# Mutations at the interface between a nanobody and a Fervidobacterium regulator

The starting design was a 113-residue nanobody (VHH), modeled against a largely helical surface of a putative transcriptional regulator from Fervidobacterium. All structures and effects on binding were computational predictions, not measurements.

Target sequence: MRRKCACQHRGEGHHGPHICEQIGFSVGDYLTAVILKELSKKPMHGYELYDKISQAEYYPFKHDQSVIYSLLRKLNAHGLVSYSLQEGNGGLRKVYEITEEGLKYLEQLVEYISRLKQAFDLFLNA

Starting nanobody: EVQLVESGGGVVQPGGSLRLSCVASRITDDLELMAWYRQTPGNQRDWLATINRTGRSAYADSVKGRFTVSRDNAKNTVYLQMNSLRPEDTALYYCRDLLGQYWGQGTLVTVSS

Here is the predicted structure of the unmutated complex.
Amino acid sequence: MRRKCACQHRGEGHHGPHICEQIGFSVGDYLTAVILKELSKKPMHGYELYDKISQAEYYPFKHDQSVIYSLLRKLNAHGLVSYSLQEGNGGLRKVYEITEEGLKYLEQLVEYISRLKQAFDLFLNA
Amino acid sequence: EVQLVESGGGVVQPGGSLRLSCVASRITDDLELMAWYRQTPGNQRDWLATINRTGRSAYADSVKGRFTVSRDNAKNTVYLQMNSLRPEDTALYYCRDLLGQYWGQGTLVTVSS
């Protein structure tokens, strides 16, 4: 998973955690924010999450289902989501839920998106 | 429009406690993510804690163990219990509807002897 943005340092050779302000914000970063946003509302199966995102007006991009499952696996490996097994049709199914670290990361993504929105507004009005 | 109103700020001595409240003035079924921030003059607002509708929460390292966020969904109210207060906790405290992008006007907490 891509790290959240970090504060940029001026100067060469600097090494540290201050690269959280990135110049770019990829579609993949936005999809991560969308997944965490939806899972913050309630736990859900991967197919339910895919369906919700596909219908969301605030995420107008097309993606296939495998992208969602790949990202869920990555988010789980980084501790941002977890899952439990629940009985369903045809056996056990994974129900995903946002973790405390996921909520912390989601706040950071919302802050970054908010700053981008401000920048876009200024750019369009400049 | 959702209006958020903080209350419970005041003056307290170091080591003391305060409980802040944040009441949403319009009923929405979707106060999904509520958060607390604080701000000192000349600085950006600092995130303190987030709580979702089911009560799962996360905290900034600077307040973990001292501050507790909670909510009463029936009253559209979110709380911040602040214990073991220090002079550096002096700030204007804001609640925020994180996903709706609404902010309260803030409540002042002063920690001084």
């Amino acid at each position: 998973m891509r790290r959240k943005c970090a504060c940029q340092h001026r100067g060469e050779g600097h090494h540290g955690p201050h690269i959280c302000e990135q110049i770019g914000f990829s579609v993949g970063d936005y999809l991560t924010a969308v997944i965490l946003k939806e899972l913050s509302k309630k736990p859900m199966h991967g197919y339910e999450l895919y369906d919700k995102i596909s219908q969301a007006e605030y995420y107008p991009f097309k993606h296939d289902q495998s992208v969602i499952y790949s990202l869920l696996r990555k988010l789980n490996a980084h501790g941002l989501v977890s899952y439990s097994l629940q009985e369903g049709n045809g056996g056990l199914r994974k129900v995903y839920e946002i973790t405390e670290e996921g909520l912390k990361y989601l706040e950071q993504l919302v802050e970054y998106i908010s700053r981008l929105k401000q920048a876009f507004d200024l750019f369009l009005n400049a | 429009e959702v209006q958020l109103v903080e209350s419970g700020g005041g003056v307290v001595q170091p080591g003391g406690s305060l409980r802040l409240s944040c009441v949403a003035s319009r009923i929405t079924d979707d106060l999904e993510l509520m958060a607390w921030y604080r701000q000192t003059p000349g600085n950006q607002r600092d995130w303190l804690a987030t709580i979702n509708r089911t009560g799962r929460s996360a905290y900034a390292d600077s307040v973990k163990g001292r501050f507790t966020v909670s909510r009463d969904n029936a009253k559209n109210t979110v709380y911040l219990q602040m214990n073991s207060l220090r002079p550096e906790d002096t700030a204007l405290y804001y609640c925020r509807d994180l996903l709706g992008q609404y902010w309260g006007q803030g409540t002042l907490v002063t920690v001084s002897s």

Numbering is sequential along each chain, not by an antibody scheme, and residues belong to the nanobody unless assigned to the target.

CDR1 lay against target Ser40, Lys41 and Leu106. CDR2 reached from the backbone of target Ser40 to the stretch between target Glu97 and Leu103, while CDR3 met target Lys37, Glu107, Val110, Glu111 and Ser114. The framework also took part: Tyr37 hydrogen-bonded to target Glu107 and Glu111, Trp47 rested on target Lys104 and Glu107, and Asp61 paired with target Lys104.

## CDR2 and CDR3 at target Glu97, Glu111 and Lys37

The first mutant combined Arg56→Glu, Tyr59→Phe and Leu98→Thr. In CDR2, Arg56 had formed a salt bridge with target Glu97, hydrogen-bonded to the backbone of target Ile98 and lain along target Ile98, Thr99 and Leu103, while Tyr59 had grazed target Lys104. In CDR3, Leu98 had covered target Glu107 and Val110. With these mutations in place, predicted binding fell sharply below the baseline (the best design so far). No reliable pose emerged. Repulsion between Glu56 and target Glu97 was one plausible cause.

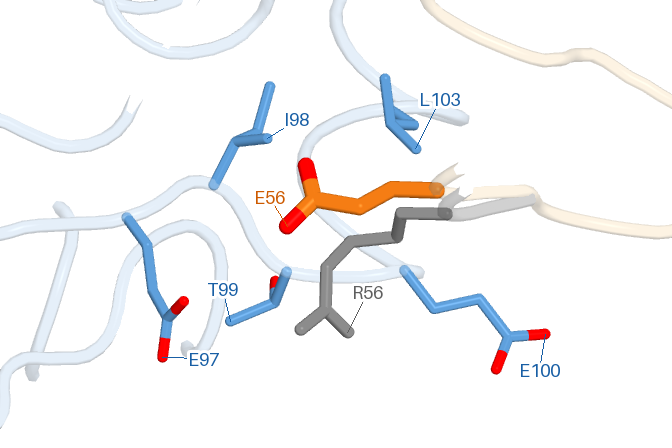
Arg56→Glu beside target Glu97, Ile98 and Leu103, with the old side chain gray, the new one orange and target residues blue. Only one of the repeated predictions is pictured each time, with dashes for its possible hydrogen bonds; the description keeps to bonds found in a majority of the models.

Arg56→Thr was next combined with Glu32→Tyr in CDR1 and Leu99→Arg in CDR3. Glu32 had touched target Lys41, and Leu99 target Lys37. When this set was modeled, the complex was strongly destabilized, and the nanobody could not be placed with confidence. Threonine probably lacked the reach and charge to replace Arg56, and Arg99 may have repelled target Lys37.

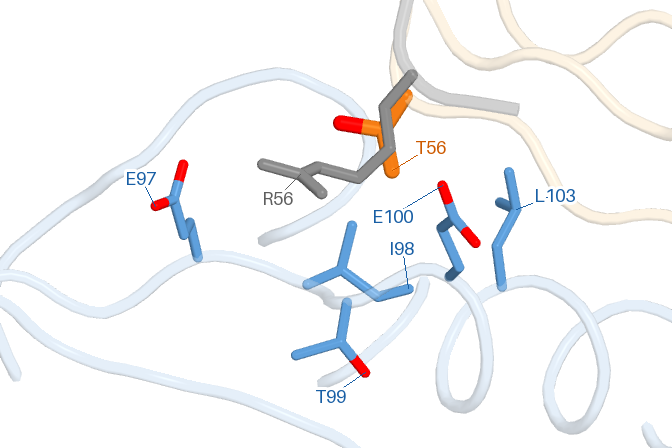
Arg56→Thr near target Glu97, Ile98 and Thr99.

Arg96→Ile replaced the CDR3 residue that had formed a salt bridge with target Glu111. In predicted binding, the advantage went to the baseline. Isoleucine found no lasting contact, suggesting that a charge pair had been given up for nothing in return.

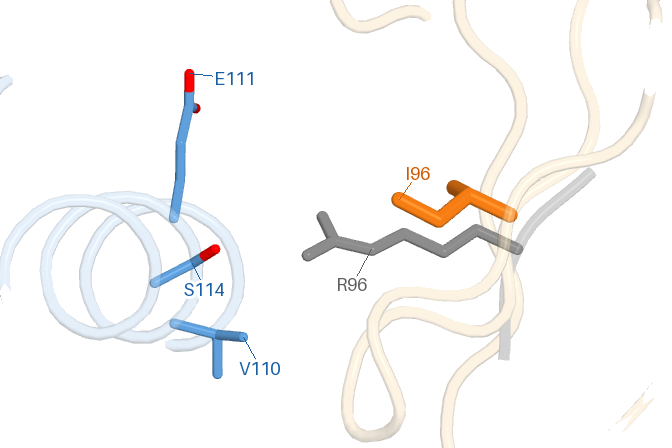
Arg96→Ile with target Val110, Glu111 and Ser114.

Leu99→Phe enlarged a side chain whose only partner had been target Lys37. Taken on its own, it appeared to favor binding in the model. The ring kept that contact and added target Leu106 and Val110, probably covering more nonpolar helix surface. This mutant became the baseline.

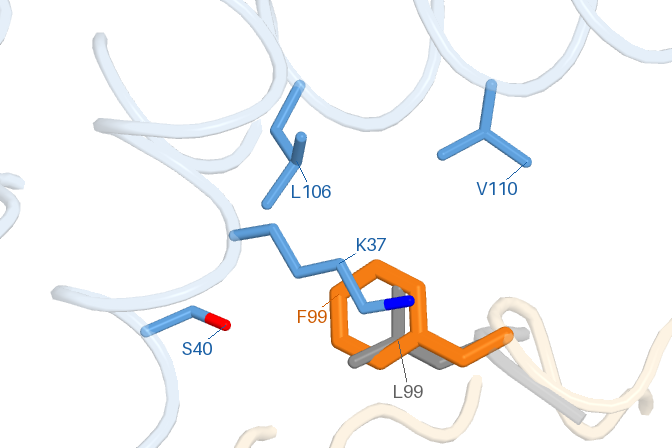
Leu99→Phe among target Lys37, Leu106 and Val110.

Arg56→Glu was then paired with Phe99→Leu, altering both the partner of target Glu97 and the new ring. With both in place, predicted binding dropped steeply, and no dependable pose remained. This mutant differed from the starting design only by Glu56, which implicated the charge reversal in the loss of the pose.

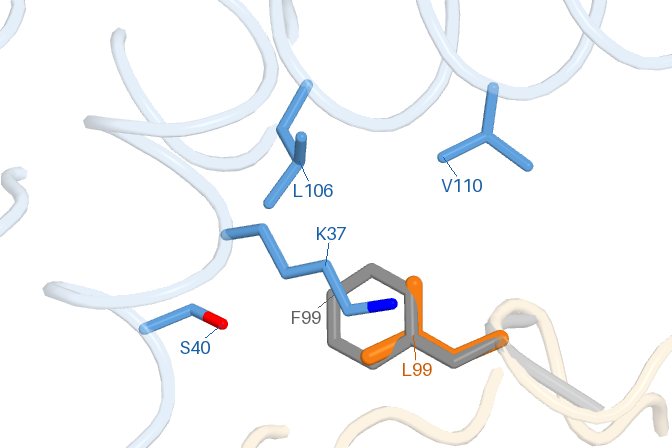
Phe99→Leu, overlaid on the baseline pose, near target Lys37, Leu106 and Val110.

## CDR2 around target Leu103 and Lys41

Another mutant carried Thr50→Leu, Ser57→Gln and Arg96→Gln. Thr50 had only brushed target Leu103 and Glu107, and Ser57 target Glu100 and Leu103, whereas Arg96 had paired with target Glu111. When these were modeled, the complex was essentially unaffected, and the baseline was kept. Leu50 settled against target Leu103 and Glu107, Gln57 stayed peripheral, and Gln96 had no steady partner. Added packing may have offset the missing salt bridge.

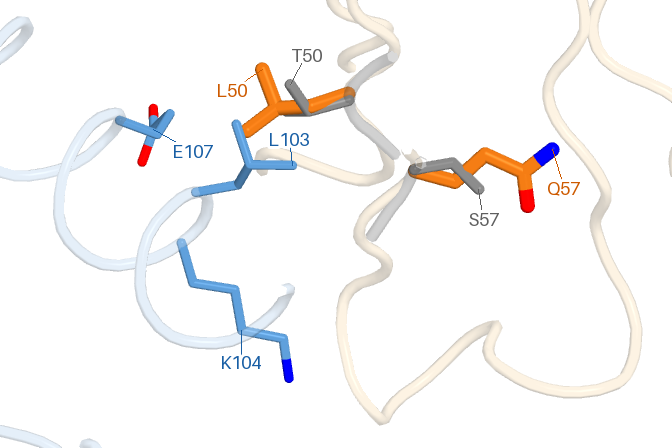
Thr50→Leu and Ser57→Gln beside target Leu103, Lys104 and Glu107.

Thr54→Leu and Arg56→Lys changed a residue at the fringe of target Lys41 and the arginine paired with target Glu97. The predicted advantage went to the mutant, and both mutations were carried forward. Leu54 reached target Lys42. Lys56 kept the salt bridge and the packing against target Ile98 and Leu103, but lost the backbone hydrogen bond and the contact with target Thr99. A long, positive side chain thus seemed sufficient here, although neither mutation could be credited alone.

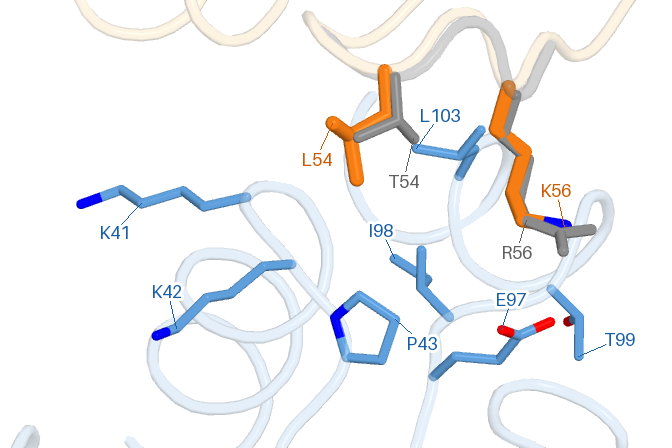
Arg56→Lys and Thr54→Leu with target Lys42, Glu97, Ile98 and Leu103.

## CDR3 and CDR1 against the target helices

Ser57→Tyr and Leu98→Tyr replaced a serine loosely adjoining target Glu100 and Leu103 and a leucine lying on target Glu107 and Val110. Together, they appeared to disfavor modeled binding strongly. Tyr57 remained marginal, Tyr98 retained only target Glu107, and Phe99 lost target Leu106 and Val110. The bulkier residue at 98 may have pushed CDR3 away from this nonpolar patch.

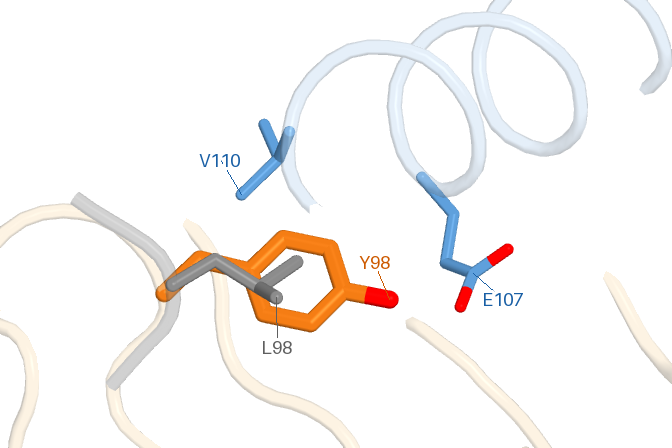
Leu98→Tyr beside target Glu107 and Val110.

Leu33→Asn put a polar group in CDR1 where leucine had rested on target Leu106. With it in place, predicted binding fell. Asn33 hydrogen-bonded to target Ser40, and Leu98 picked up target Leu106, but Tyr37 lost its bond to target Glu107, and Glu32 and Leu54 parted from target Lys41 and Lys42, respectively. The new hydrogen bond apparently did not make up for leucine's nonpolar fit.

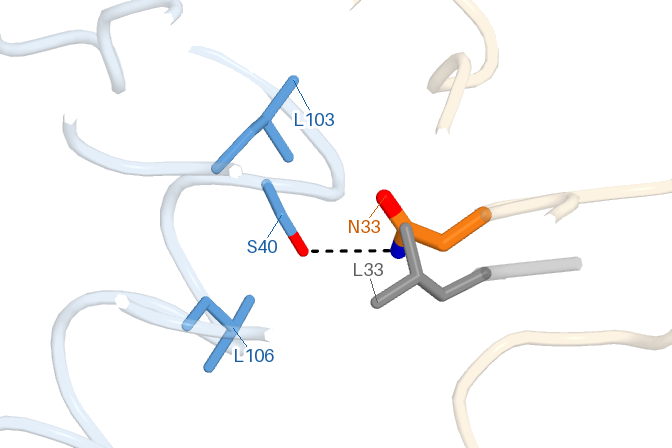
Leu33→Asn among target Ser40, Leu103 and Leu106.

## The acidic flanks of the site

Lys56→Ser and Ala58→Lys moved a positive charge along CDR2. Lys56 had engaged target Glu97, Ile98 and Leu103, and Ala58 had sat against target Glu100 and Leu103. When the pair was modeled, the complex was greatly destabilized. Ser56 made no lasting contact, and Lys58 took over its former partners, including the salt bridge. The pose shifted, however, separating Leu33 from target Leu106 and Trp47 from target Glu107. Reaching the same partners from a different position probably came at the expense of the fit elsewhere.

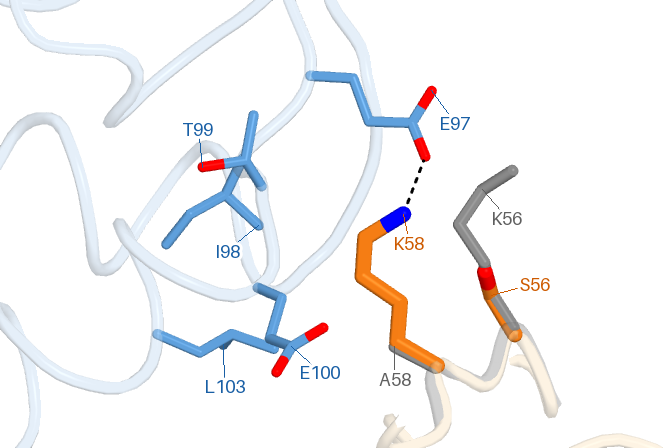
Ala58→Lys and Lys56→Ser near target Glu97, Ile98 and Leu103, with the baseline nanobody overlaid on the mutant pose.

Arg96→His and Gln101→Trp replaced the partner of target Glu111 and a CDR3 glutamine that had no steady contact in this baseline. The comparison of predicted binding favored the baseline. Trp101 lay on target Val110 and Ser114, and Tyr37 gained a hydrogen bond to target Glu111, which His96 scarcely reached. These gains may have been too small to offset the loss of the salt bridge and of the Leu54 contact with target Lys42.

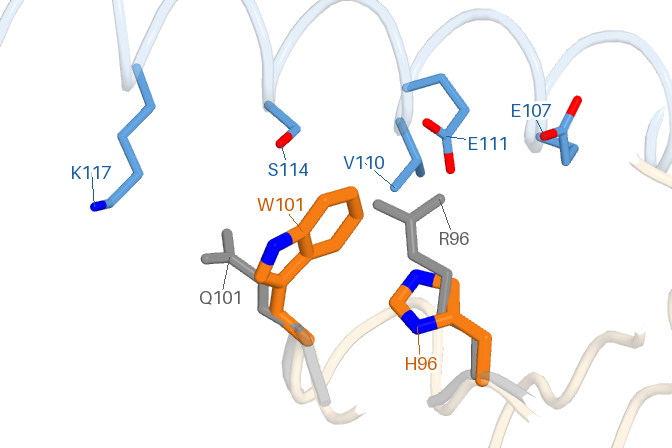
Gln101→Trp and Arg96→His with target Val110, Glu111 and Ser114.

Asn52→Asp, Ser57→Gly and Leu98→Glu came next. Asn52 in CDR2 had hydrogen-bonded to the backbone of target Ser40, Ser57 had been peripheral, and Leu98 had covered target Glu107 and Val110. As a set, they appeared highly unfavorable for computed binding and gave no trustworthy pose. Glu98 could have repelled target Glu107, and aspartate lacks the side-chain hydrogen-bond donor of asparagine.

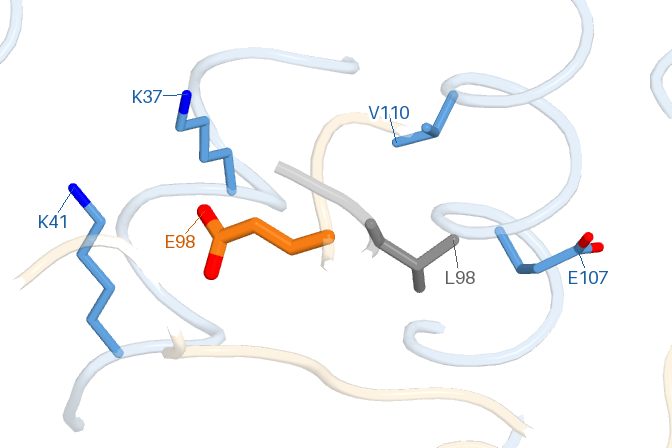
Leu98→Glu, overlaid on the baseline pose, near target Lys37, Glu107 and Val110.

## The CDR2 turn beside target Lys41 and Lys42

Lys56→Arg and Phe99→Leu restored two starting residues. The lysine had paired with target Glu97, and the ring had spanned target Lys37, Leu106 and Val110. With both reversions in place, predicted binding declined. Arg56 regained its backbone hydrogen bond to target Ile98, but Leu99 touched only target Lys37, and Leu54 left target Lys42. The lost packing plausibly outweighed the recovered bond.

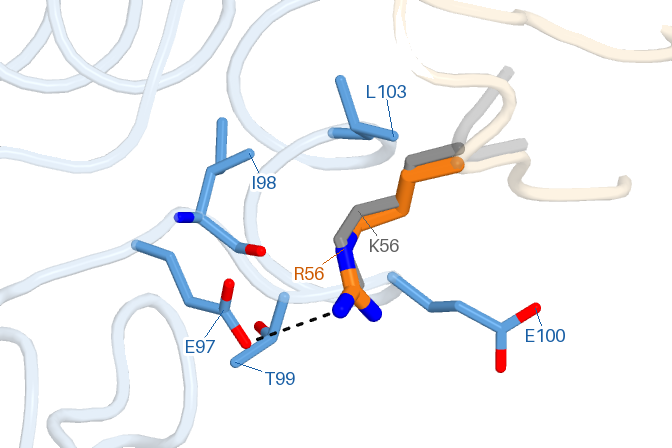
Lys56→Arg beside target Glu97, Ile98 and Thr99.

Lys56→Arg also appeared with Leu54→Val and Ser57→Thr. Leu54 had leaned on target Lys42, and Ser57 had skimmed target Glu100 and Leu103. When this combination was modeled, the complex was destabilized. Arg56 again bonded to the target backbone, but Val54 merely grazed target Lys41, and Thr57 added nothing evident. Shortening residue 54 may have contributed, although a preference for lysine at 56 would also fit.

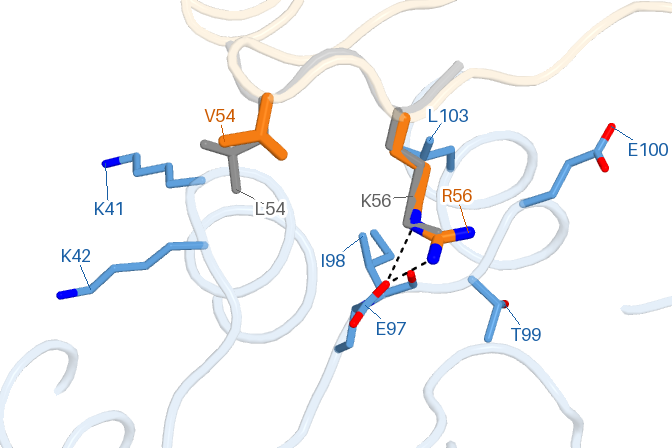
Lys56→Arg and Leu54→Val with target Lys41, Lys42, Glu97 and Ile98.

Arg53→Ile, Ser57→Val and Arg96→Lys changed a CDR2 arginine without a steady partner, the peripheral serine and the arginine paired with target Glu111. The mutant held the advantage in predicted binding and became the baseline. Ile53 packed against target Lys41, which gained a salt bridge with Glu32, while Val57 stayed marginal. Removing a positive charge near target Lys41 may have helped, but no mutant isolated this effect. There were losses too: Lys96 had no stable contact, Leu54 left target Lys42, Leu98 left target Val110, and Phe99 left target Leu106.

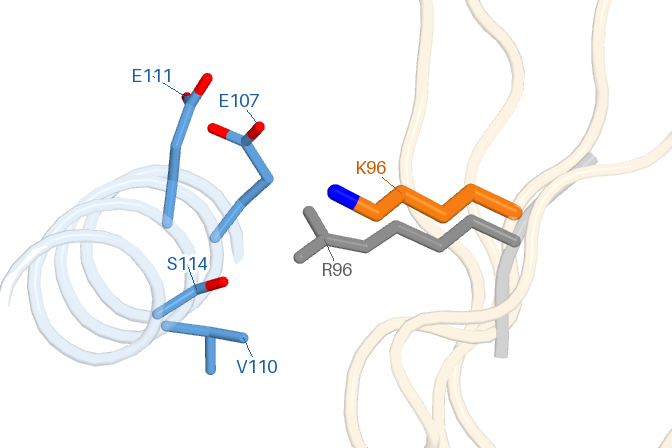
Arg96→Lys near target Glu107, Glu111 and Ser114.

## The surface between target Lys37 and Val110

Asn52→Val, Phe99→Trp and Gln101→Thr were introduced together. Asn52 had bonded to the backbone of target Ser40, Phe99 had touched target Lys37 and Val110, and Gln101 had bonded to target Ser114 in this baseline. Jointly, they appeared to disfavor modeled binding severely, leaving no well-defined pose. Valine's side chain cannot form a hydrogen bond, and tryptophan may have been too large, but the causes could not be separated.

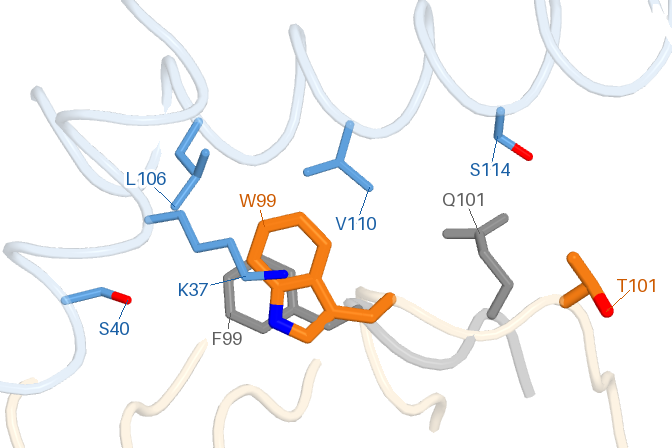
Phe99→Trp and Gln101→Thr with target Lys37, Val110 and Ser114.

Leu33→Tyr, Tyr59→Trp and Phe99→Leu altered the leucine on target Leu106, a tyrosine at the edge of target Lys104 and the ring on target Lys37 and Val110. With these in place, predicted binding fell far below the baseline. Tyr33 hydrogen-bonded to target Ser40 and the backbone of target Lys37 and also met target Leu103 and Leu106. Trp59 stayed peripheral, and Leu99 kept the ring's partners. Both Glu32 and Ile53 lost target Lys41, suggesting that the bulky tyrosine gained contacts at its neighbors' expense.

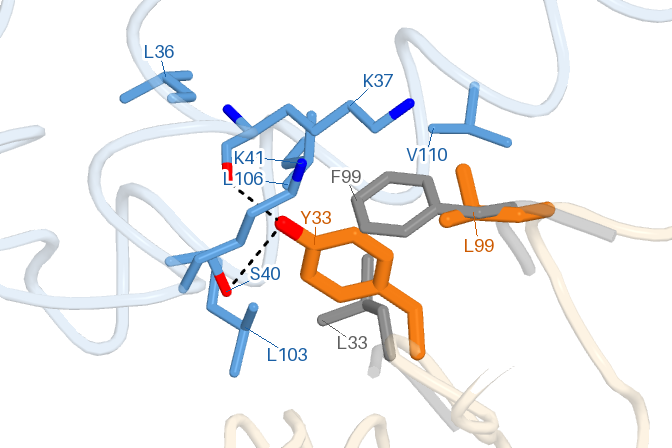
Leu33→Tyr and Phe99→Leu among target Lys37, Ser40, Lys41, Leu106 and Val110.

Phe99→Leu was also made singly, removing the ring from target Lys37 and Val110. Taken on its own, it appeared neutral for predicted binding, and the baseline was retained. Leucine reached both residues. Phenylalanine's earlier benefit probably depended on contacts that leucine could not then make, a difference absent in this background.

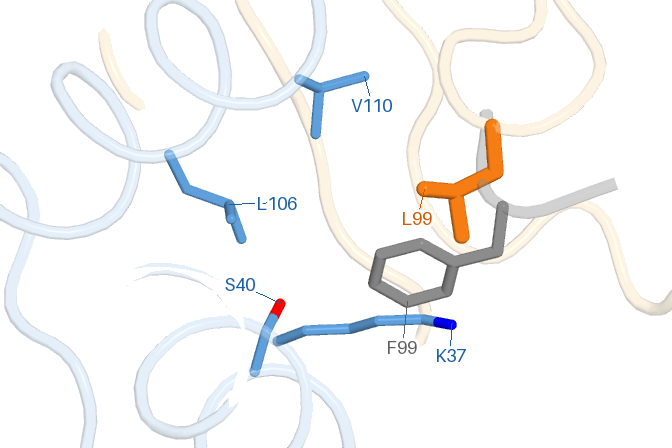
Phe99→Leu beside target Lys37, Leu106 and Val110.

## The whole interface

The best design carried Arg53→Ile, Thr54→Leu, Arg56→Lys, Ser57→Val, Arg96→Lys and Leu99→Phe. It was predicted to bind far better than the starting design, with a confidently modeled interface.

Final nanobody: EVQLVESGGGVVQPGGSLRLSCVASRITDDLELMAWYRQTPGNQRDWLATINILGKVAYADSVKGRFTVSRDNAKNTVYLQMNSLRPEDTALYYCKDLFGQYWGQGTLVTVSS

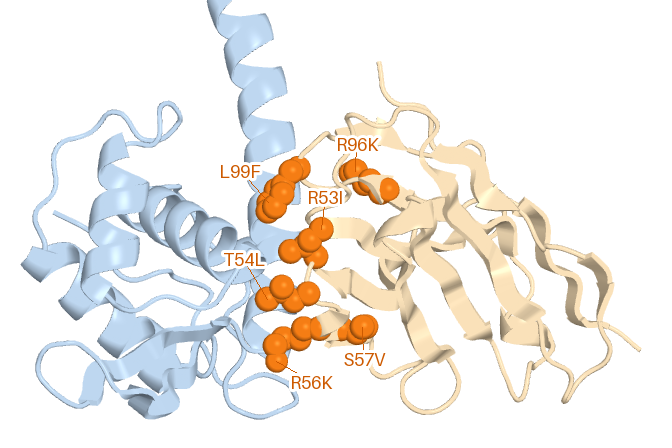
The final complex, with the target pale blue, the nanobody pale orange and side chains that differ from the start as orange spheres.

The predictions favored a long, positive side chain at 56, lying along target Ile98, Thr99 and Leu103, although its salt bridge with target Glu97 was absent from the final model. They also favored moderately sized nonpolar residues against the helices: Leu33 on target Leu106, Leu98 on target Glu107, and phenylalanine or, in the final background, leucine at 99 on target Lys37 and Val110. Glu32 and Ile53 engaged target Lys41, while Asn52 and Gln101 supplied hydrogen bonds. Framework Tyr37, Trp47 and Lys64, the last paired with target Glu100, completed the interface but were never varied.

The predictions disfavored acidic or short residues at 56, asparagine at 33 and isoleucine at 96. Combinations that replaced Asn52, put polar residues at 98 or introduced tyrosine at 33 also fared poorly. Across the series, new contacts generally did not improve predicted binding when the surrounding fit was disturbed to make room for them.